Researcher: The target is PLASTID MOVEMENT IMPAIRED 1 (PMI1) from Arabidopsis thaliana: LVRIGMQKLSCLLSVEVVAAQNLPASMNGLRLGVCVRKKETKDGAVQTMPCRVSQGSADFEETLFIKCHVYYSPANGKGSPAKFEARPFLFYLFAVDAKELEFGRHVVDLSELIQESVEKMNYEGARVRQWDMNWGLSGKAKGGELALKLGFQI

The starting nanobody, numbered sequentially, is: EVQLVESGGGLVQPGGSLRLSCAASGFTFSSEYWIGWVRRAPGKGEELVARISGSGDSTSYADSVKGRFTISADISKNTAYLQMNSLRVEDTAVYYCARDSGEYWSFDYWGQGTLVTVSS

Folding the sequences together gives this model.
């Protein structure tokens, strides 16, 4: 695969997995994990250690770090801003011992986080490098939420 | 025969540093296997401290050690390392090196452990 005219940006994606919370009582005792992977390739999946649900919560308190690349076209002097190629990551909660259960899937495109960071620096002079996520869960976990903090380093 | 041998434990004051080593034999670090450090403090269960993919491209840390501990691997020496900085009394534990099998959170081989004591 050749990306003519694009530059390669090496990134370290950080995913702090805080907790799954407000889970229905029927989920107490299940062992849960959170998986993060590149959406396009499915290889290189990274997941947390399993955490058992107690009193409606699984407290992961684990941070995953994933090396990746994002290709971009540099800004030019004619007003075209830098443009980053999509780099989507898939996130999902899963039950170790009940693989048939699905709790929803979430996609975050790292290129959009980078672009937001660049725009905040250019427009407001602010550097934004952390995003707090609180995602509603579905299926058996409906009413619950997954709390994450996303970041990147270059 | 798969073997993991830890070294580098000892007594250190709060705020100090130690570097643990895990020399592996009987298999080669690869994308198939993760190497992890698990610790057990007196009266507590096992806690995953850090993991690194055999390729070195991905790592995982417990939030209690994030920013203070760094896991790394030297493939040419078939050895994983845990650099522990800014040590605290609560880091006192026996630290085990373990191989994460192809099921990714299932450790199939363990070392004997190395004791780390953080005390004034």

Modeller: All structures and binding effects here are computed, not measured.

Researcher: What does Y104->L + W105->Y do in the binder's CDR3?

Modeller: Predicted binding is improved, making this the best design so far. Position 104 loses its contact with target Q47. Y105 keeps tryptophan's contacts with target Q47 and P50, adds a hydrogen bond to Q47, and reaches F94 and V96. A ring with a hydroxyl plausibly suits this partly polar patch, though neither substitution is tested alone.

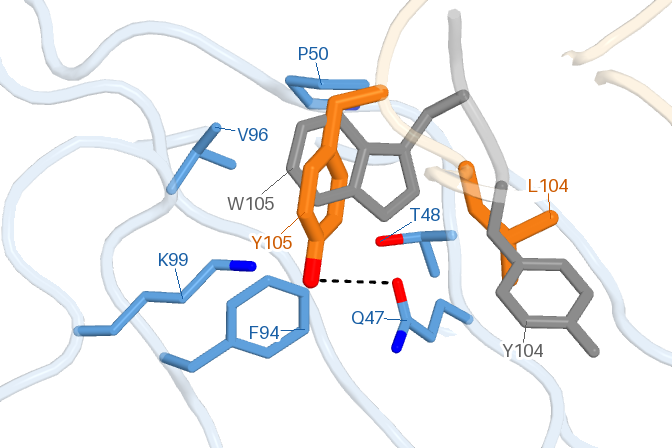
Y104->L + W105->Y near target Q47, P50, F94 and V96, with old side chains gray, new ones orange and target residues blue. Dashes in these pictures mark polar contacts in a single prediction; the description keeps to bonds found in a majority of the models.

Researcher: And S101->Y in the same loop?

Modeller: It is predicted to bind worse, so serine stays. Neither residue contacts the target steadily, leaving the cause unclear.

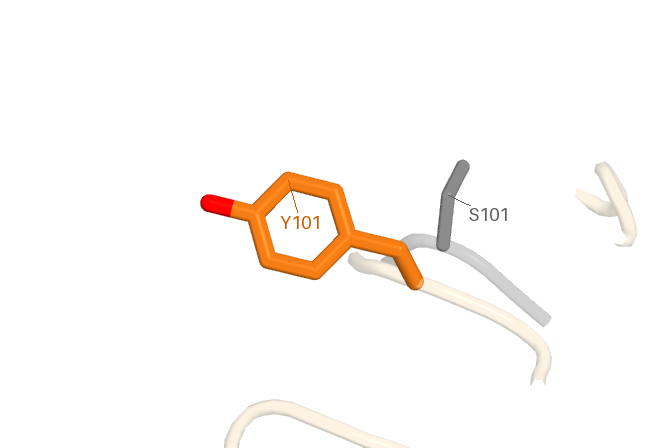
S101->Y, with no target residue close enough to draw.

Researcher: What about S58->Y + D63->N + G102->P?

Modeller: This design is expected to be a stronger binder, and all three carry forward. In CDR2, Y58 lies against target G44, V46 and I66, where serine only grazed the surface. Framework N63 hydrogen-bonds to target E16, probably relieving repulsion between that glutamate and the old aspartate. In CDR3, the P102 backbone gains a hydrogen bond to target Q47. Any of these could contribute.

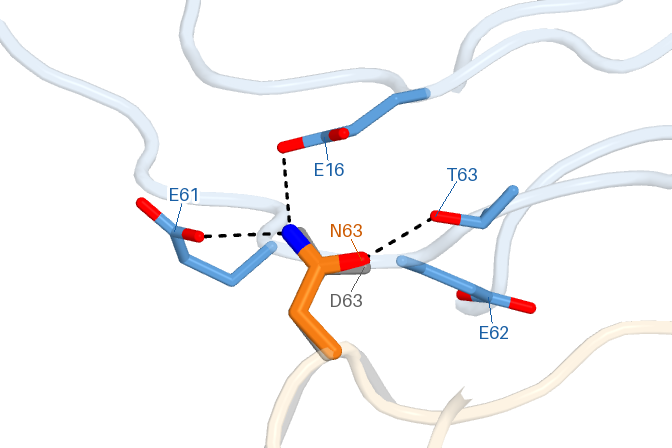
D63->N beside target E16, E61, E62 and T63.

Researcher: How does E32->R + K66->A + S106->D fare?

Modeller: Predicted binding is weaker, and the design is dropped. Framework K66 gives up a salt bridge to target E16, a hydrogen bond to T63 and contact with F65. CDR3 position 106 loses a glancing touch on target M49, while CDR1 position 32 has no stable contact either way.

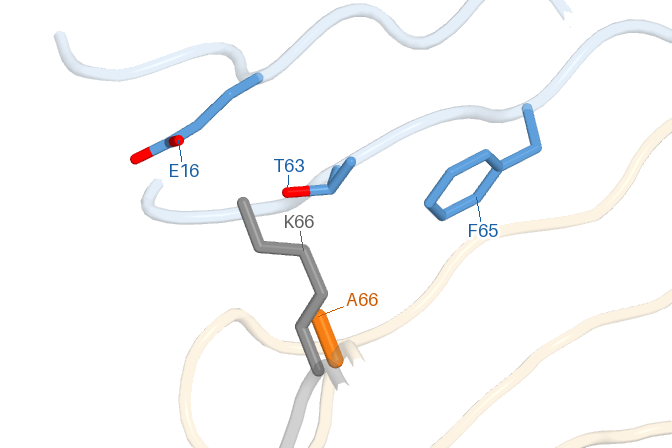
K66->A beside target E16, T63 and F65.

Researcher: And E32->R + K66->A + E103->S + L104->E?

Modeller: It is predicted to bind slightly better and becomes the best design so far. The same lysine contacts disappear, and binder R32, S103 and E104 make no lasting ones, so contacts do not explain the gain. The shared substitutions make S106->D a suspect in the previous design, although the changes at 103 and 104 could instead be offsetting a cost.

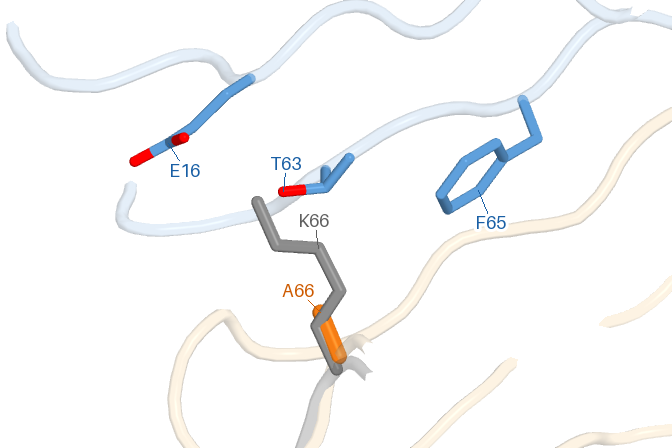
K66->A with target E16, T63 and F65.

Researcher: What happens with S103->T + E104->L?

Modeller: Predicted binding is slightly reduced, so S103 and E104 stay. Neither position engages the target before or after, so the contacts offer no reason.

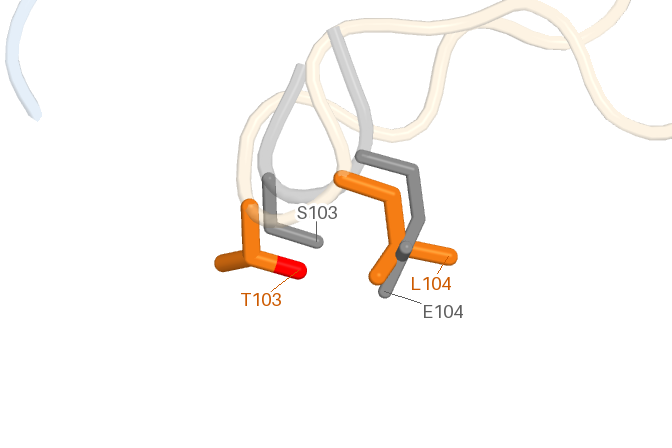
S103->T + E104->L, with no target residue within drawing range.

Researcher: What about R51->Y + Y58->R in CDR2?

Modeller: It is predicted to bind far worse and is discarded. Binder R51 had a salt bridge to target E62, a hydrogen bond to the Q47 backbone and contact with M49, while binder Y58 covered target G44 through V46 and I66. The altered nanobody cannot be placed reliably, so its contacts are unknown.

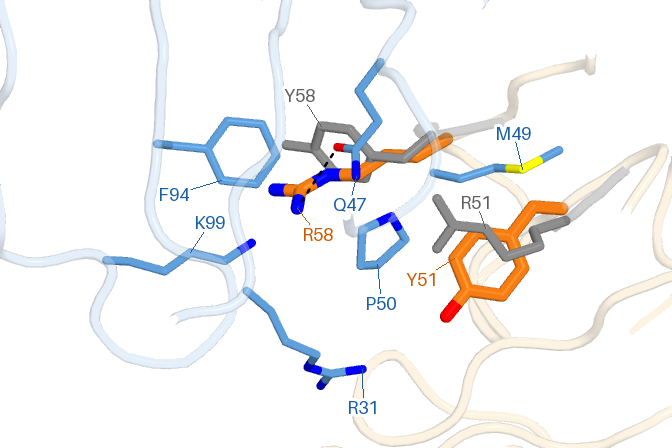
R51->Y + Y58->R, with the old binder overlaid on the new pose, near target R31, Q47, M49 and F94.

Researcher: And S31->K + S103->E + E104->L?

Modeller: Predicted binding is essentially unchanged, and none is kept. In CDR1, K31 forms a salt bridge with target D43 where serine had no partner, while 103 and 104 remain unengaged. A new charge pair need not bring a net gain, perhaps because both charges must shed water.

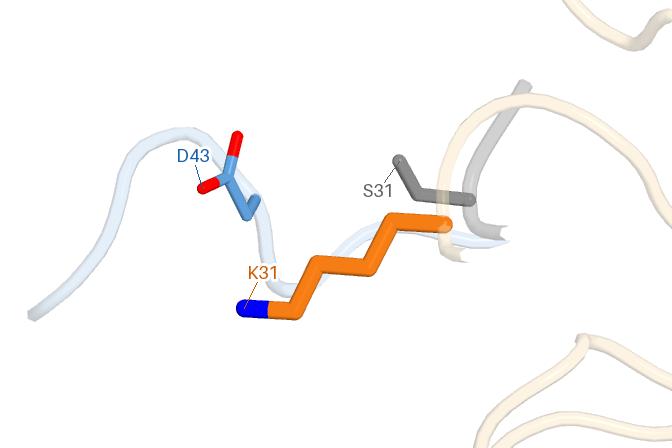
S31->K beside target D43.

Researcher: What does D57->W do in CDR2?

Modeller: The calculation disfavors it, so aspartate stays. Tryptophan keeps the backbone hydrogen bond to target K67 and reaches H69, but binder L48, Y58 and Y105 lose contact with target M49, A45 and K99, respectively. The bulky ring may shift how the nanobody sits.

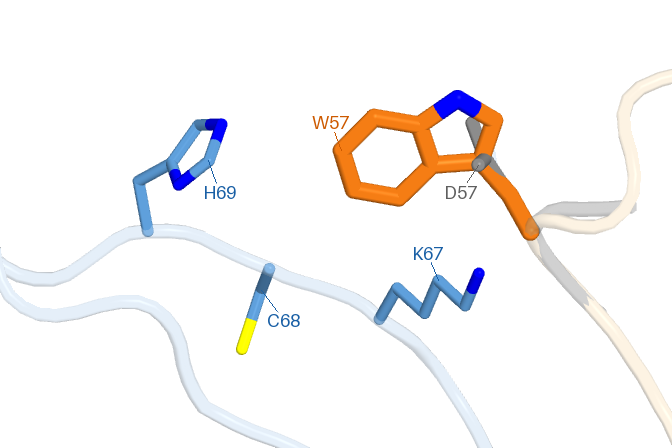
D57->W beside target K67, C68 and H69.

Researcher: How about D100->Y + Y105->W in CDR3?

Modeller: Predicted binding is slightly stronger, and both carry forward. Y100 rests against target M49, which aspartate did not engage, and aromatic rings generally pair well with methionine. W105 covers the same residues as tyrosine but lacks the hydrogen bond it was by now making to target K99. The new methionine contact is a plausible, unisolated cause.

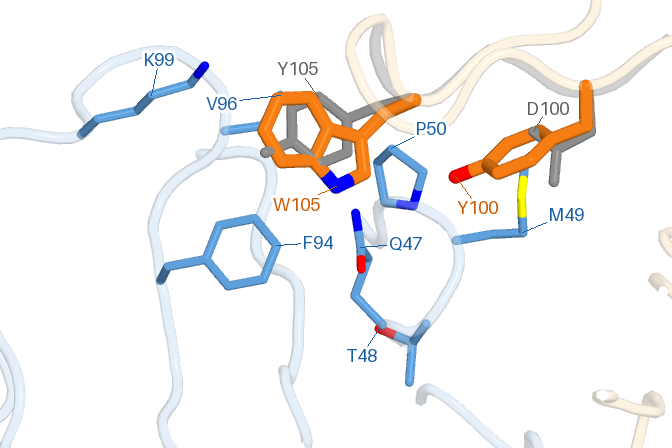
D100->Y + Y105->W near target M49, P50, F94 and K99.

Researcher: And R51->I + W105->V?

Modeller: This is expected to be a far weaker binder and is set aside. Isoleucine cannot reproduce arginine's polar bonds, and valine offers much less surface than the ring that spanned target Q47, P50, F94, V96 and K99. No dependable pose emerges, and the two effects cannot be separated.

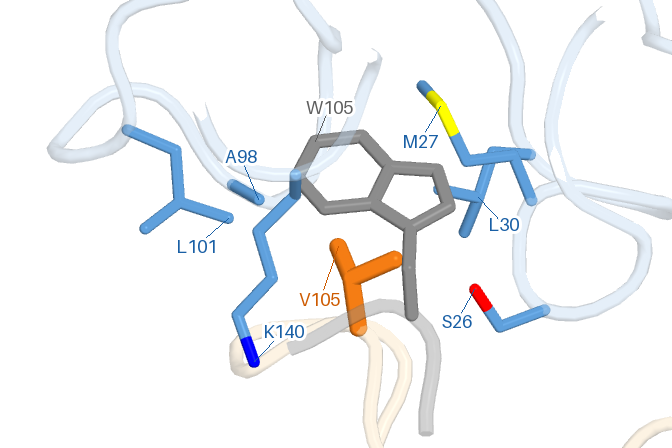
W105->V, with the old binder overlaid on the new pose, near target M27, L30, A98 and L101.

Researcher: What comes of F29->I + P102->Q + W105->Y?

Modeller: Predicted binding is about the same, so the best design so far stands. Q102 hydrogen-bonds to target Q47 and the A45 backbone, where proline was only brushing Q47. Y105 gains a hydrogen bond to target K99 but loses V96. CDR1 position 29 has no steady contact in either form.

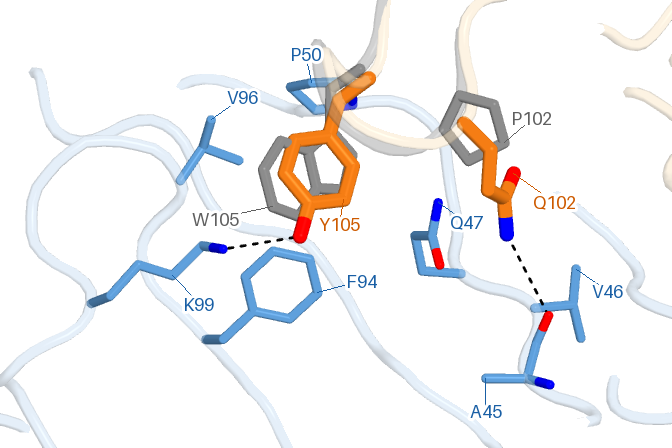
P102->Q + W105->Y near target A45, Q47, V96 and K99.

Researcher: And F29->I + A66->K + W105->Y?

Modeller: It is slightly favored by the calculation, and all three are kept. K66 restores the salt bridge to target E16 and the contacts with T63 and F65. Y105 touches the same residues as tryptophan, and I29 stays unengaged. The lysine may help, but it does not change alone.

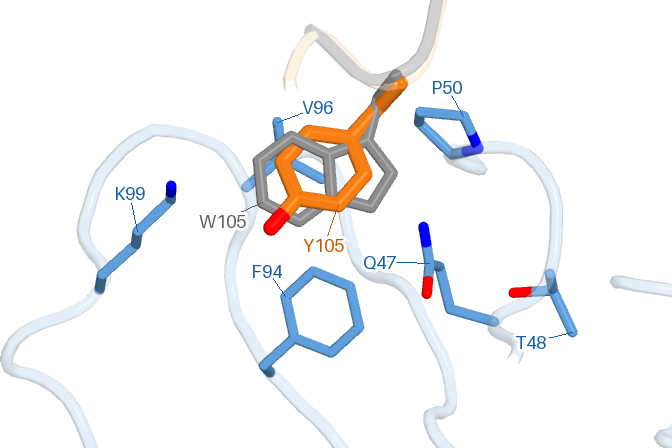
W105->Y among target Q47, P50, F94, V96 and K99.

Researcher: What does R51->S do alone?

Modeller: Predicted binding is far weaker, so arginine stays. Serine loses the links to target Q47, M49 and E62, and binder L48, S60 and N63 also lose contacts. This isolates position 51, suggesting that arginine's reach and charge anchor the interface and that its removal contributed to both earlier large losses.

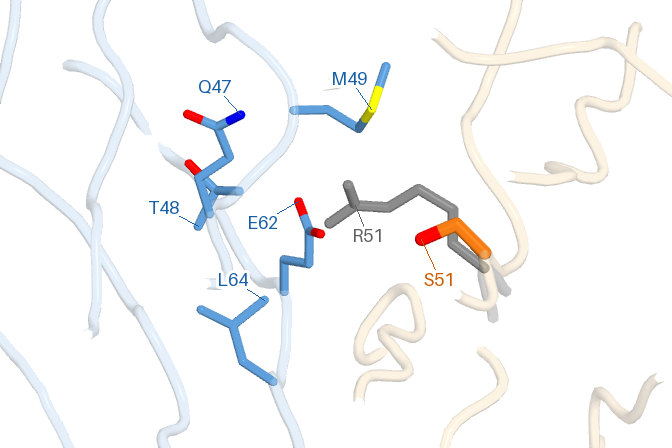
R51->S near target Q47, M49, E62 and L64.

Researcher: How does R32->N + K66->A compare?

Modeller: Predicted binding is roughly unchanged, and neither is adopted. Alanine again gives up lysine's bonds and only skims target T63, while binder position 32 has no partner either way.

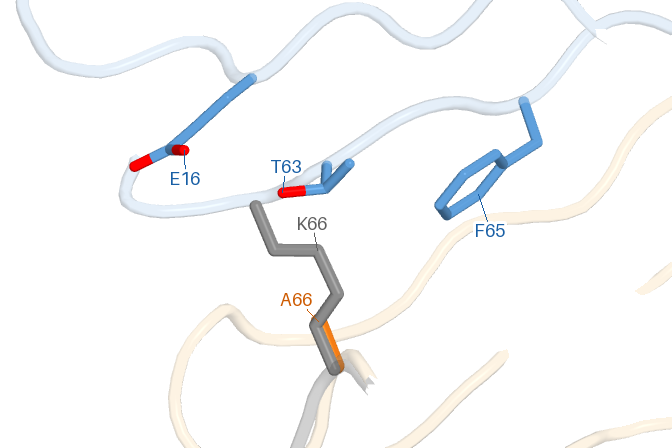
K66->A near target E16, T63 and F65.

Researcher: And R32->N + K66->S?

Modeller: It is predicted to bind about equally well and is not kept. N32 stays unengaged, and S66 only grazes target T63 and F65, without the salt bridge to E16.

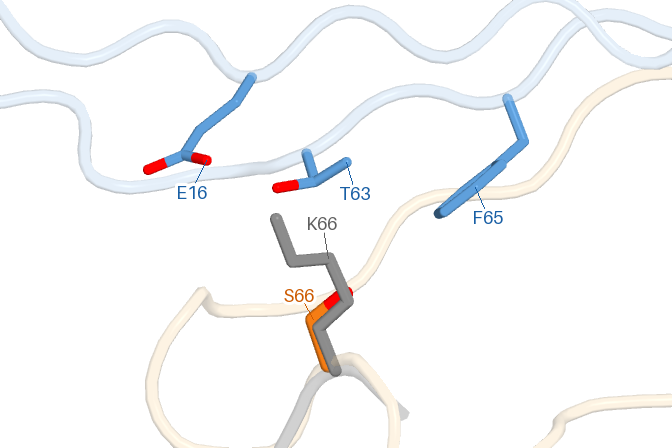
K66->S near target E16, T63 and F65.

Researcher: What about G54->P + K66->A?

Modeller: Predicted binding is again about unchanged, so neither carries forward. CDR2 position 54 has no stable contact as glycine or proline, and A66 sheds lysine's bonds as before. Together these designs suggest that K66 contributes little despite its contacts.

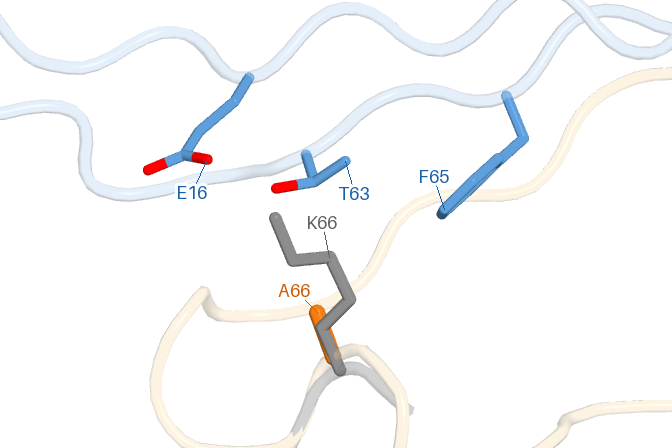
K66->A alongside target E16, T63 and F65.

Researcher: Which design is best overall?

Modeller: The one carrying F29->I + E32->R + S58->Y + D63->N + D100->Y + G102->P + E103->S + Y104->E + W105->Y. It is predicted to bind far better than the start, with a confidently modelled interface: EVQLVESGGGLVQPGGSLRLSCAASGFTISSRYWIGWVRRAPGKGEELVARISGSGDYTSYANSVKGRFTISADISKNTAYLQMNSLRVEDTAVYYCARYSPSEYSFDYWGQGTLVTVSS

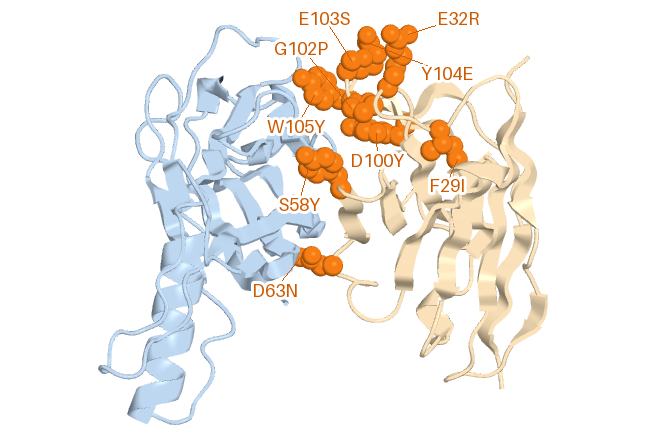
The final complex, with the target pale blue, the binder pale orange and side chains that differ from the start as orange spheres.

Researcher: What does this target want from a binder?

Modeller: Above all, the predictions favor arginine at binder position 51, linking target E62, M49 and the Q47 backbone. Alongside it, binder D57, T59, Y61 and N63 pair backbone to backbone with the target strand at K67, F65, T63 and E61.

On evidence from combined substitutions, they also favor tyrosine at 58 against target V46 and I66, neutral asparagine at 63 beside acidic target E16, and, more tentatively, tyrosine at 100 against target M49. Either tyrosine or tryptophan at 105 suits the target patch around P50 and F94.

The predictions argue against replacing binder R51, or placing tryptophan at 57, tyrosine at 101 or possibly aspartate at 106. Salt bridges from binder positions 31 and 66 appear optional.